Designing a minibinder against RsmD

The target is RsmD, a bacterial methyltransferase that modifies guanine 966 of 16S ribosomal RNA.

Target sequence: MRIIAGEKRGFPLKAPRGSSTRPTLGRVRESLFSILAADVIGAHVLDLFAGSGALGLEALSRGAKECTFVEQARPALEALRANIAKLGYEDRCKVLPADAYRWLEFQKTSGWPRFTLVFSDPPYLRGDALRSLEAVSRHLPLELNSTVVIQSSTREELPDEVPRLRRYRVEKYGDTNIHFYVCWAVT

Its site spans a helical stretch including Glu30, Ser31, Ser34, Ile35, Ala38 and Asp39, loop residues Ala37 and Ile41, and strands bearing Asn145, Thr147, Tyr168, Arg169, Glu171 and Val182.

The 93-residue starting binder: DEAERQRYRAEARELLAEFLRLAERLARRYGSYEPFFEPFRLADKVAELLADPESNYELVYRVLRLRYRFLRDVASGRASSYQEAIREYNRRR

A model of the two together, with the target as the first chain:
Amino acid sequence: MRIIAGEKRGFPLKAPRGSSTRPTLGRVRESLFSILAADVIGAHVLDLFAGSGALGLEALSRGAKECTFVEQARPALEALRANIAKLGYEDRCKVLPADAYRWLEFQKTSGWPRFTLVFSDPPYLRGDALRSLEAVSRHLPLELNSTVVIQSSTREELPDEVPRLRRYRVEKYGDTNIHFYVCWAVT
Amino acid sequence: DEAERQRYRAEARELLAEFLRLAERLARRYGSYEPFFEPFRLADKVAELLADPESNYELVYRVLRLRYRFLRDVASGRASSYQEAIREYNRRR
Repeated sequence: MRIIAGEKRGFPLKAPRGSSTRPTLGRVRESLFSILAADVIGAHVLDLFAGSGALGLEALSRGAKECTFVEQARPALEALRANIAKLGYEDRCKVLPADAYRWLEFQKTSGWPRFTLVFSDPPYLRGDALRSLEAVSRHLPLELNSTVVIQSSTREELPDEVPRLRRYRVEKYGDTNIHFYVCWAVT
Repeated sequence: DEAERQRYRAEARELLAEFLRLAERLARRYGSYEPFFEPFRLADKVAELLADPESNYELVYRVLRLRYRFLRDVASGRASSYQEAIREYNRRR
């Protein structure tokens, strides 16, 4: 797996040791970031199920300002930290060894900055795509026009709308759907 | 280097004007003027970045150019809705 474009184009990324987790294909990442376009430039990124950090690190390479990664699995955290160090992005990254849902629940009272680009690439077919969308909608401070990107199995259905968020695009890549939501209200 | 950077800024501003005209045609054709209409969202972001003296203007220009070409291809189709036009474009890739 490699960074596809931007400042760190071509740099290899380590995968989590012993992982059965499906890495996002390079072709899917290329298409995803083509759709995001200028939304990435200067973005305050949140990567909720970070894994090796492929999504958040690609965003940084393409001009995002900073990225917060949430991940709780030790092998994933090890790979993520190694990849951040390899790319020299330590000063623009925060790594939170935490459960995504518990971390999200505390954001109303935490004073964390508003995020403008949110990725959720959870395990498939366990209800986490919908659950994370709802948790972001309920708990996360967002700005108007912030983008929330949810990956799911094609066998999972997500709503067109939840509070503050409206889906404006769905792309299918094999057995993966990528759902793009925009924040149209901050209350 | 700074001269080249400012050339990209100027080219991006010109392209943004063309992009906005195209976005307005699509919005009129499909009846969408809301803030979350994708082309207007992008235009607003590009305008913000071009107003910021610290932005990477070459990166902004390249991203805008790619999106402009995409929208031109979408606009050349005869779909009944914006979503259908996107689906037709994606089928050809």

All structures and binding outcomes here are predictions from modeling, not measurements. Each variant changes the incumbent, the best binder so far, and is compared with it. The starting binder has no reliable placement on the target.

What does changing asparagine 90 to histidine do to binding? Prediction: it weakens binding. This fourth-helix position gains a ring, but neither version docks reliably, so contacts cannot explain the decline.

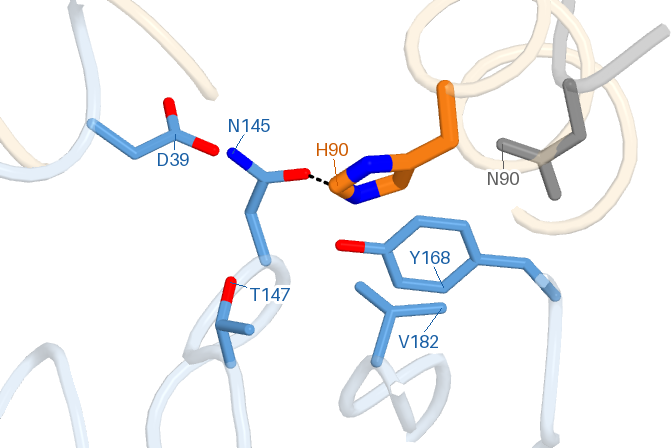
Asparagine 90 to histidine, overlaid with target Asp39, Asn145 and Tyr168, with the old side chain gray, the new orange and the target blue. These views use one predicted model apiece and draw its polar contacts as dashes; only those that persist from model to model count as bonds in the text.

Suppose leucine 42 becomes phenylalanine: what happens to binding? Prediction: it likely improves. The binder now has a credible pose, with Phe42, in its second helix, resting against target Ala37 and Ala38. Those small side chains plausibly leave room for a broad nonpolar ring. This variant becomes the incumbent.

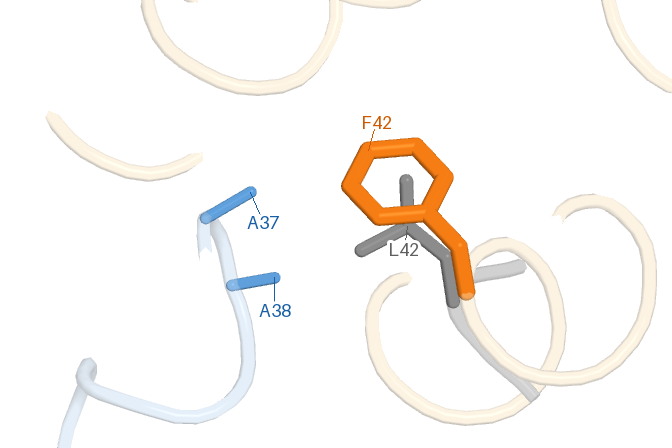
Leucine 42 to phenylalanine, with target Ala37 and Ala38.

Does changing leucine 66 to glutamine give stronger binding? Prediction: no, it appears comparable. Neither side chain at this third-helix position touches the target consistently, which may explain the tolerance. Binder Phe36 gains contact with target Arg166 to no evident benefit, and Leu66 stays.

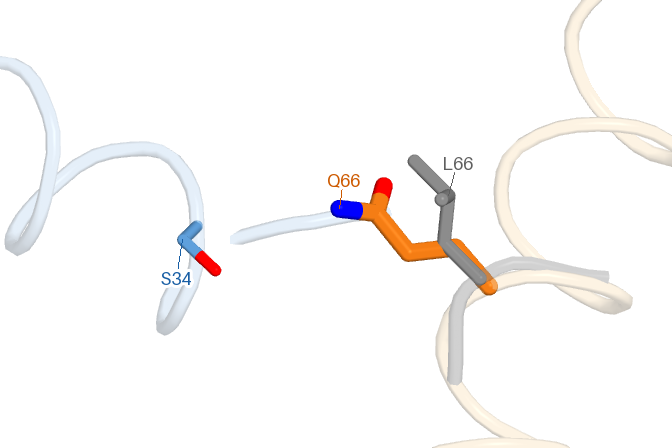
Leucine 66 to glutamine, with target Ser34.

Which word describes the binding consequence of leucine 49 to valine? Prediction: decline. Leu49, in the second helix, lies against target Ile41, and with valine the pose becomes uncertain. Valine is also nonpolar, but may be too short to reach that partner.

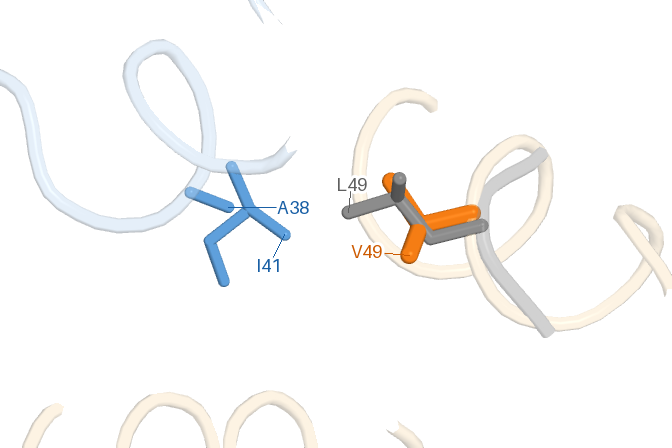
Leucine 49 to valine, overlaid with target Ala38 and Ile41.

What does changing glutamate 38 to valine do to binding? Prediction: it weakens binding sharply. Glu38, in the second helix, leans on target Tyr168 and forms a salt bridge with target Arg169. Valine cannot pair with that positive charge, a likely reason the variant has no dependable pose.

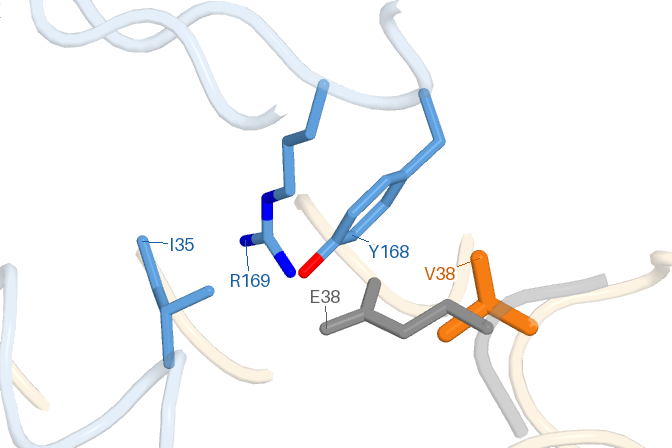
Glutamate 38 to valine, overlaid with target Ile35, Tyr168 and Arg169.

Suppose phenylalanine 42 becomes aspartate: what happens to binding? Prediction: it probably weakens greatly. The ring covering target Ala37 and Ala38 gives way to a short, charged group, and docking becomes unreliable. Alanine methyl groups offer a carboxylate nothing in exchange for the water it would shed.

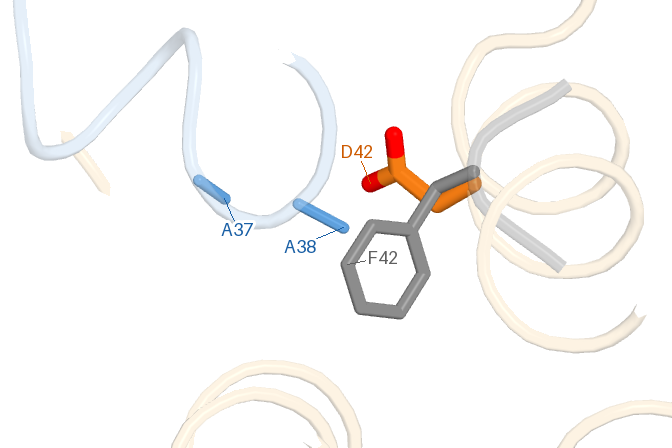
Phenylalanine 42 to aspartate, overlaid with target Ala37 and Ala38.

Does changing arginine 67 to alanine give stronger binding? Prediction: no, it appears much weaker. From the third helix, Arg67 hydrogen bonds to the backbone of target Ser34 and Ile35. Alanine has neither the reach nor the donor groups, and the loss of a defined pose suggests these bonds anchor the binder.

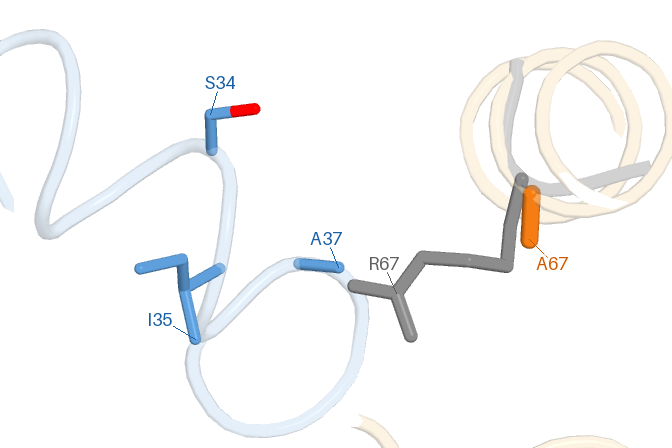
Arginine 67 to alanine, overlaid with target Ser34, Ile35 and Ala37.

Which word describes the binding consequence of glutamate 38 to leucine? Prediction: decline, and a large one. Leucine is closer to glutamate in length than valine is, yet the pose is again uncertain. Nonpolar bulk beside target Tyr168 apparently cannot replace the salt bridge to Arg169.

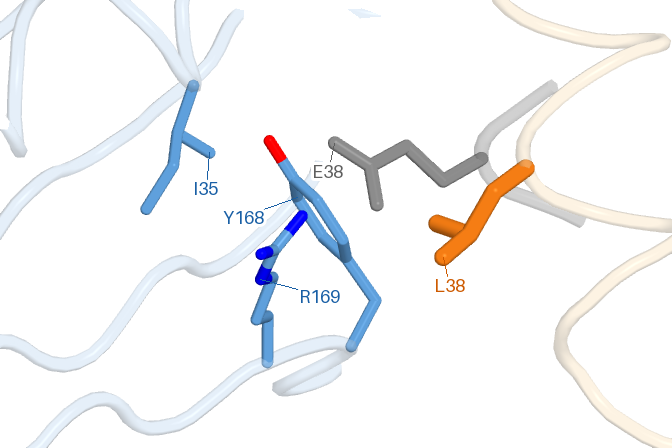
Glutamate 38 to leucine, overlaid with target Ile35, Tyr168 and Arg169.

What does changing phenylalanine 37 to isoleucine do to binding? Prediction: nothing notable. Phe37, in the second helix, sits against target Tyr168 and Val182, whereas isoleucine makes no lasting contact. Meanwhile binder Gln83 gains packing and a backbone hydrogen bond with target Arg169, and binder Arg87 approaches that same positive residue. Gains and losses may cancel, and Phe37 stays.

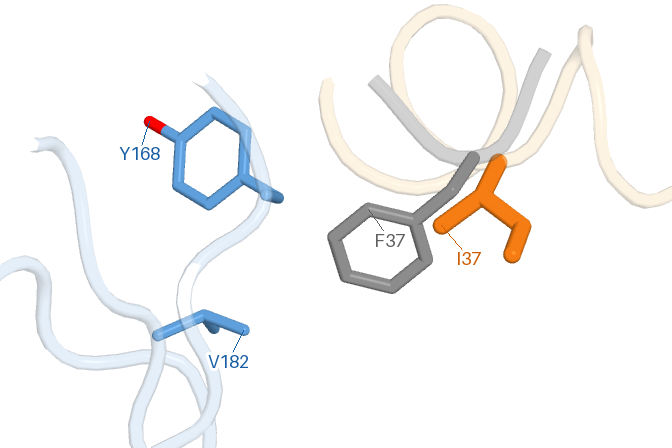
Phenylalanine 37 to isoleucine, with target Tyr168 and Val182.

Suppose glutamate 88 becomes glutamine: what happens to binding? Prediction: it likely improves greatly. Neither residue at this fourth-helix position holds on to the target, so the effect seems indirect. Binder Arg87 gains a salt bridge with target Glu171, despite nearing the like charge of Arg169. Binder Gln83 settles against Arg169, while Phe42 loses touch with target Ala37. Removing a neighboring negative charge may free Arg87 to pair with the target. This variant becomes the incumbent.

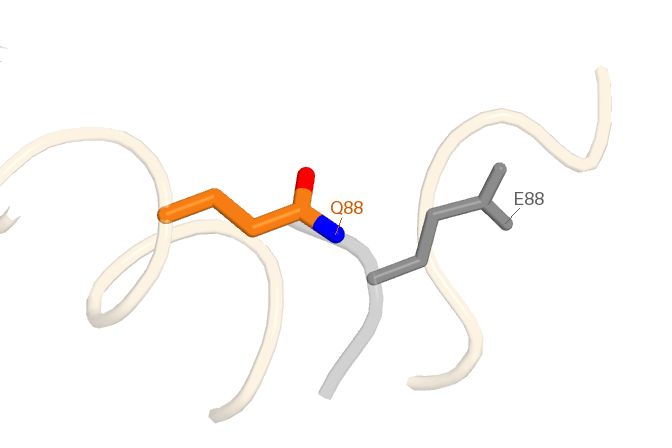
Glutamate 88 to glutamine in an overlay, with no target residue near enough to draw.

Does combining phenylalanine 37 to tyrosine, arginine 41 to aspartate, lysine 45 to arginine and valine 63 to phenylalanine give stronger binding? Prediction: no, it appears much weaker. No reliable pose remains. In the incumbent, second-helix Arg41 forms a salt bridge with target Asp39 and hydrogen bonds with Asn145, Thr147 and Tyr168. Binder Lys45 bonds to the Asn145 backbone, and binder Val63 touches target Ala37. Reversing the charge facing Asp39 is a plausible cause, though no change is isolated.

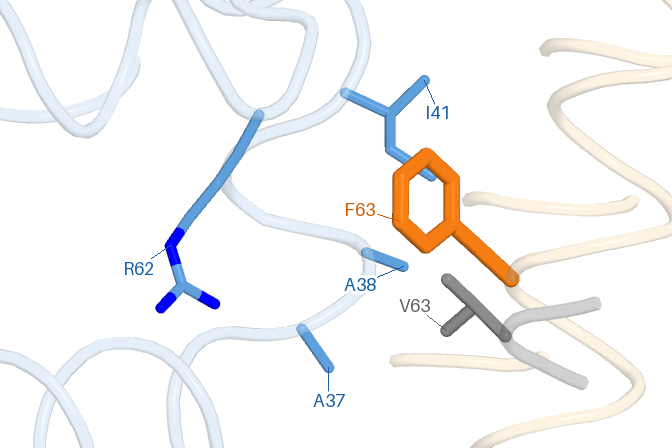
Valine 63 to phenylalanine, overlaid with target Ala37, Ala38, Ile41 and Arg62.

Which word describes the binding consequence of glutamate 38 to proline? Prediction: decline, a steep one. The binder again lacks a clear placement. Like valine and leucine, proline cannot form the salt bridge to target Arg169, and it may also distort the helix.

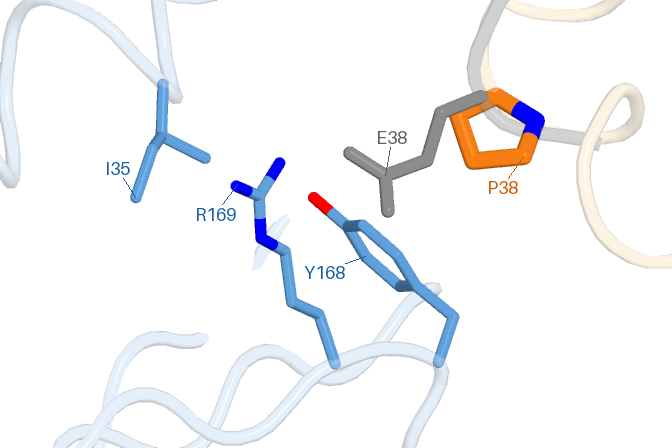
Glutamate 38 to proline, overlaid with target Ile35, Tyr168 and Arg169.

What does combining phenylalanine 37 to lysine, phenylalanine 42 to tyrosine, lysine 45 to glycine and isoleucine 86 to valine do to binding? Prediction: it weakens binding severely. The pose becomes uncertain. Lysine puts a charge where a ring met target Tyr168 and Val182, tyrosine adds a hydroxyl near target Ala38, and glycine removes the side chain that reached target Asn145. Binder Ile86 only grazed the target. Any of these changes could contribute.

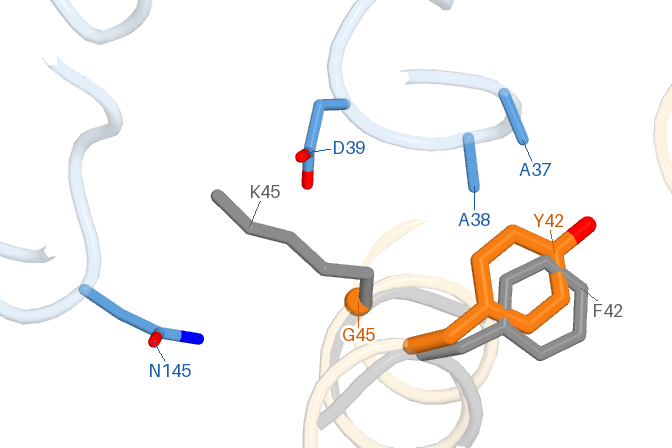
Phenylalanine 42 to tyrosine and lysine 45 to glycine, overlaid with target Ala37, Ala38, Asp39 and Asn145.

Suppose phenylalanine 36 becomes histidine, phenylalanine 42 valine, leucine 66 isoleucine and asparagine 90 aspartate: what happens to binding? Prediction: it probably weakens greatly. Docking is no longer reliable. Binder Phe36 and Leu66 had no persistent target contact, but Phe42 covered target Ala38, and Asn90 touched target Ser31 and hydrogen bonded to Ser34. The smaller valine, or a new negative charge near target Glu30, could be responsible, but the effects cannot be separated.

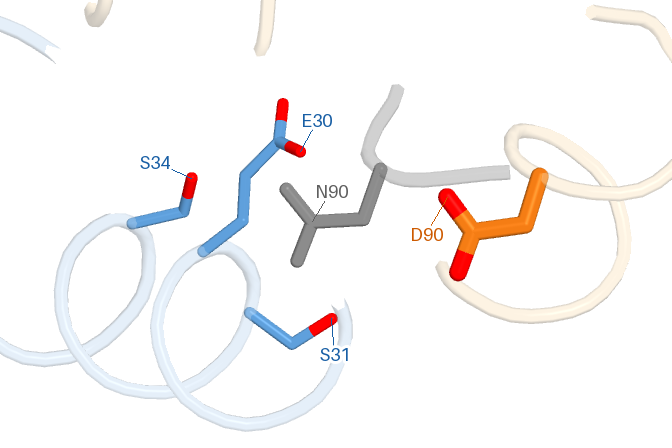
Asparagine 90 to aspartate, overlaid with target Glu30, Ser31 and Ser34.

Does combining aspartate 44 to serine, arginine 72 to glutamate, aspartate 73 to glutamine and glutamine 83 to glutamate give stronger binding? Prediction: yes, it appears stronger. Binder Ser44 just brushes target Asn145, where aspartate made no regular contact, and positions 72 and 73 still do not engage the target. Glu83 lies against target Arg169 as glutamine did. Its negative charge may suit that arginine, but no salt bridge appears and no single change can take the credit. All four enter the new incumbent.

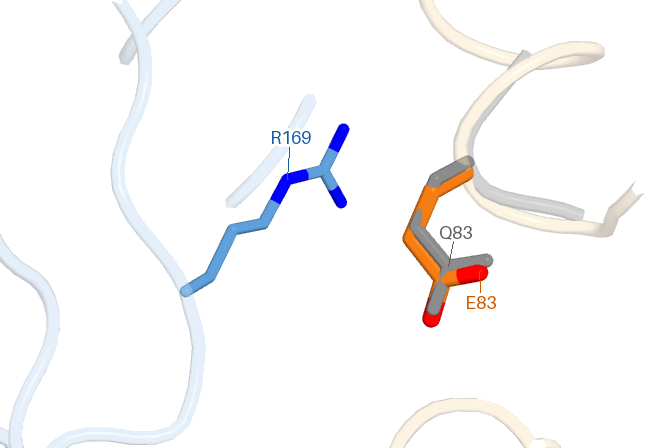
Glutamine 83 to glutamate, with target Arg169.

Which word describes the binding consequence of arginine 69 to lysine? Prediction: none. This third-helix position keeps its charge and has no sustained target contact either way. Binder Val63 picks up contact with target Ile41 without a clear benefit, and Arg69 stays.

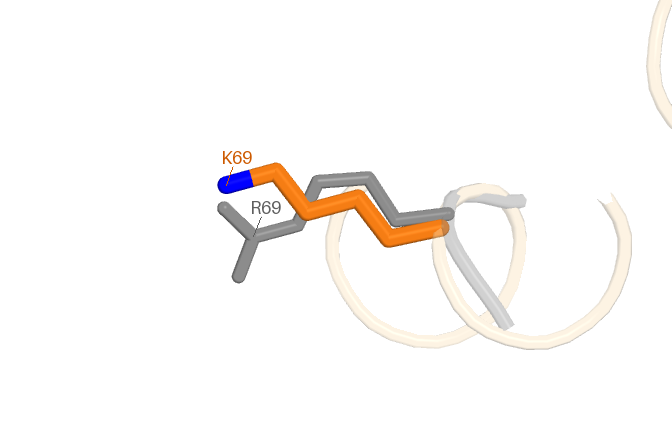
Arginine 69 to lysine, with no target residue near enough to draw.

What does combining phenylalanine 37 to glutamate, glutamate 38 to aspartate, arginine 41 to tyrosine and lysine 45 to methionine do to binding? Prediction: it weakens binding drastically. No convincing pose survives. Binder Arg41 and Lys45 both form salt bridges with target Asp39 in the incumbent, and neither replacement can. Position 37 also trades its ring for a charge, and position 38 has less reach toward target Arg169. These losses probably compound, though their shares are unknown.

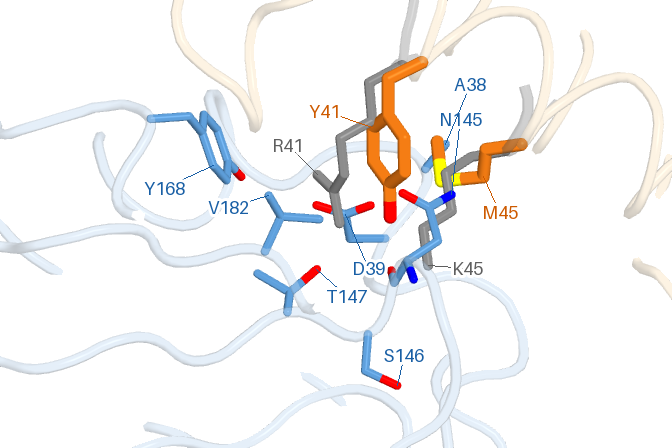
Arginine 41 to tyrosine and lysine 45 to methionine, overlaid with target Asp39, Asn145, Thr147 and Tyr168.

The best design carries Phe42, Ser44, Glu72, Gln73, Glu83 and Gln88. It has a confidently modeled interface and is predicted to bind far better than the starting binder.

Final sequence: DEAERQRYRAEARELLAEFLRLAERLARRYGSYEPFFEPFRFASKVAELLADPESNYELVYRVLRLRYRFLEQVASGRASSYEEAIRQYNRRR

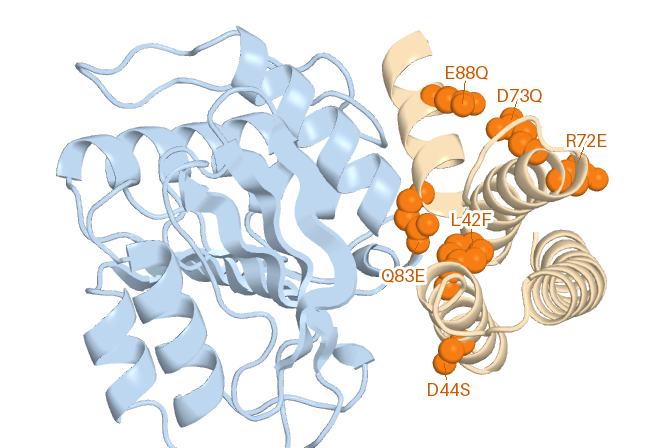
The final complex, with the target pale blue, the binder pale orange and side chains that differ from the start as orange spheres.

For this target, the predictions favor a binder with glutamate at 38 to pair with target Arg169, and arginine at 67 to reach the backbone of target Ser34 and Ile35. Binder Arg41 and Lys45 supply positive charges and hydrogen bond donors around target Asp39 and Asn145, although neither is tested alone. Nonpolar support comes from binder Phe42 on target Ala38, Val63 on Ala37, and Leu49, Leu59 and Val60 around Ile41. Binder Phe37 covers target Tyr168 and Val182, but isoleucine is tolerated there.

Toward the binder's end, the favored arrangement has neutral glutamine at 88, with Arg87 meeting target Glu171, Glu83 against Arg169, Asn90 bonding to Ser34 and Arg93 pairing with Glu30. The predictions argue against nonpolar residues or proline at 38, aspartate at 42, shorter side chains at 49 or 67, and replacing several of the second helix's contact residues at once.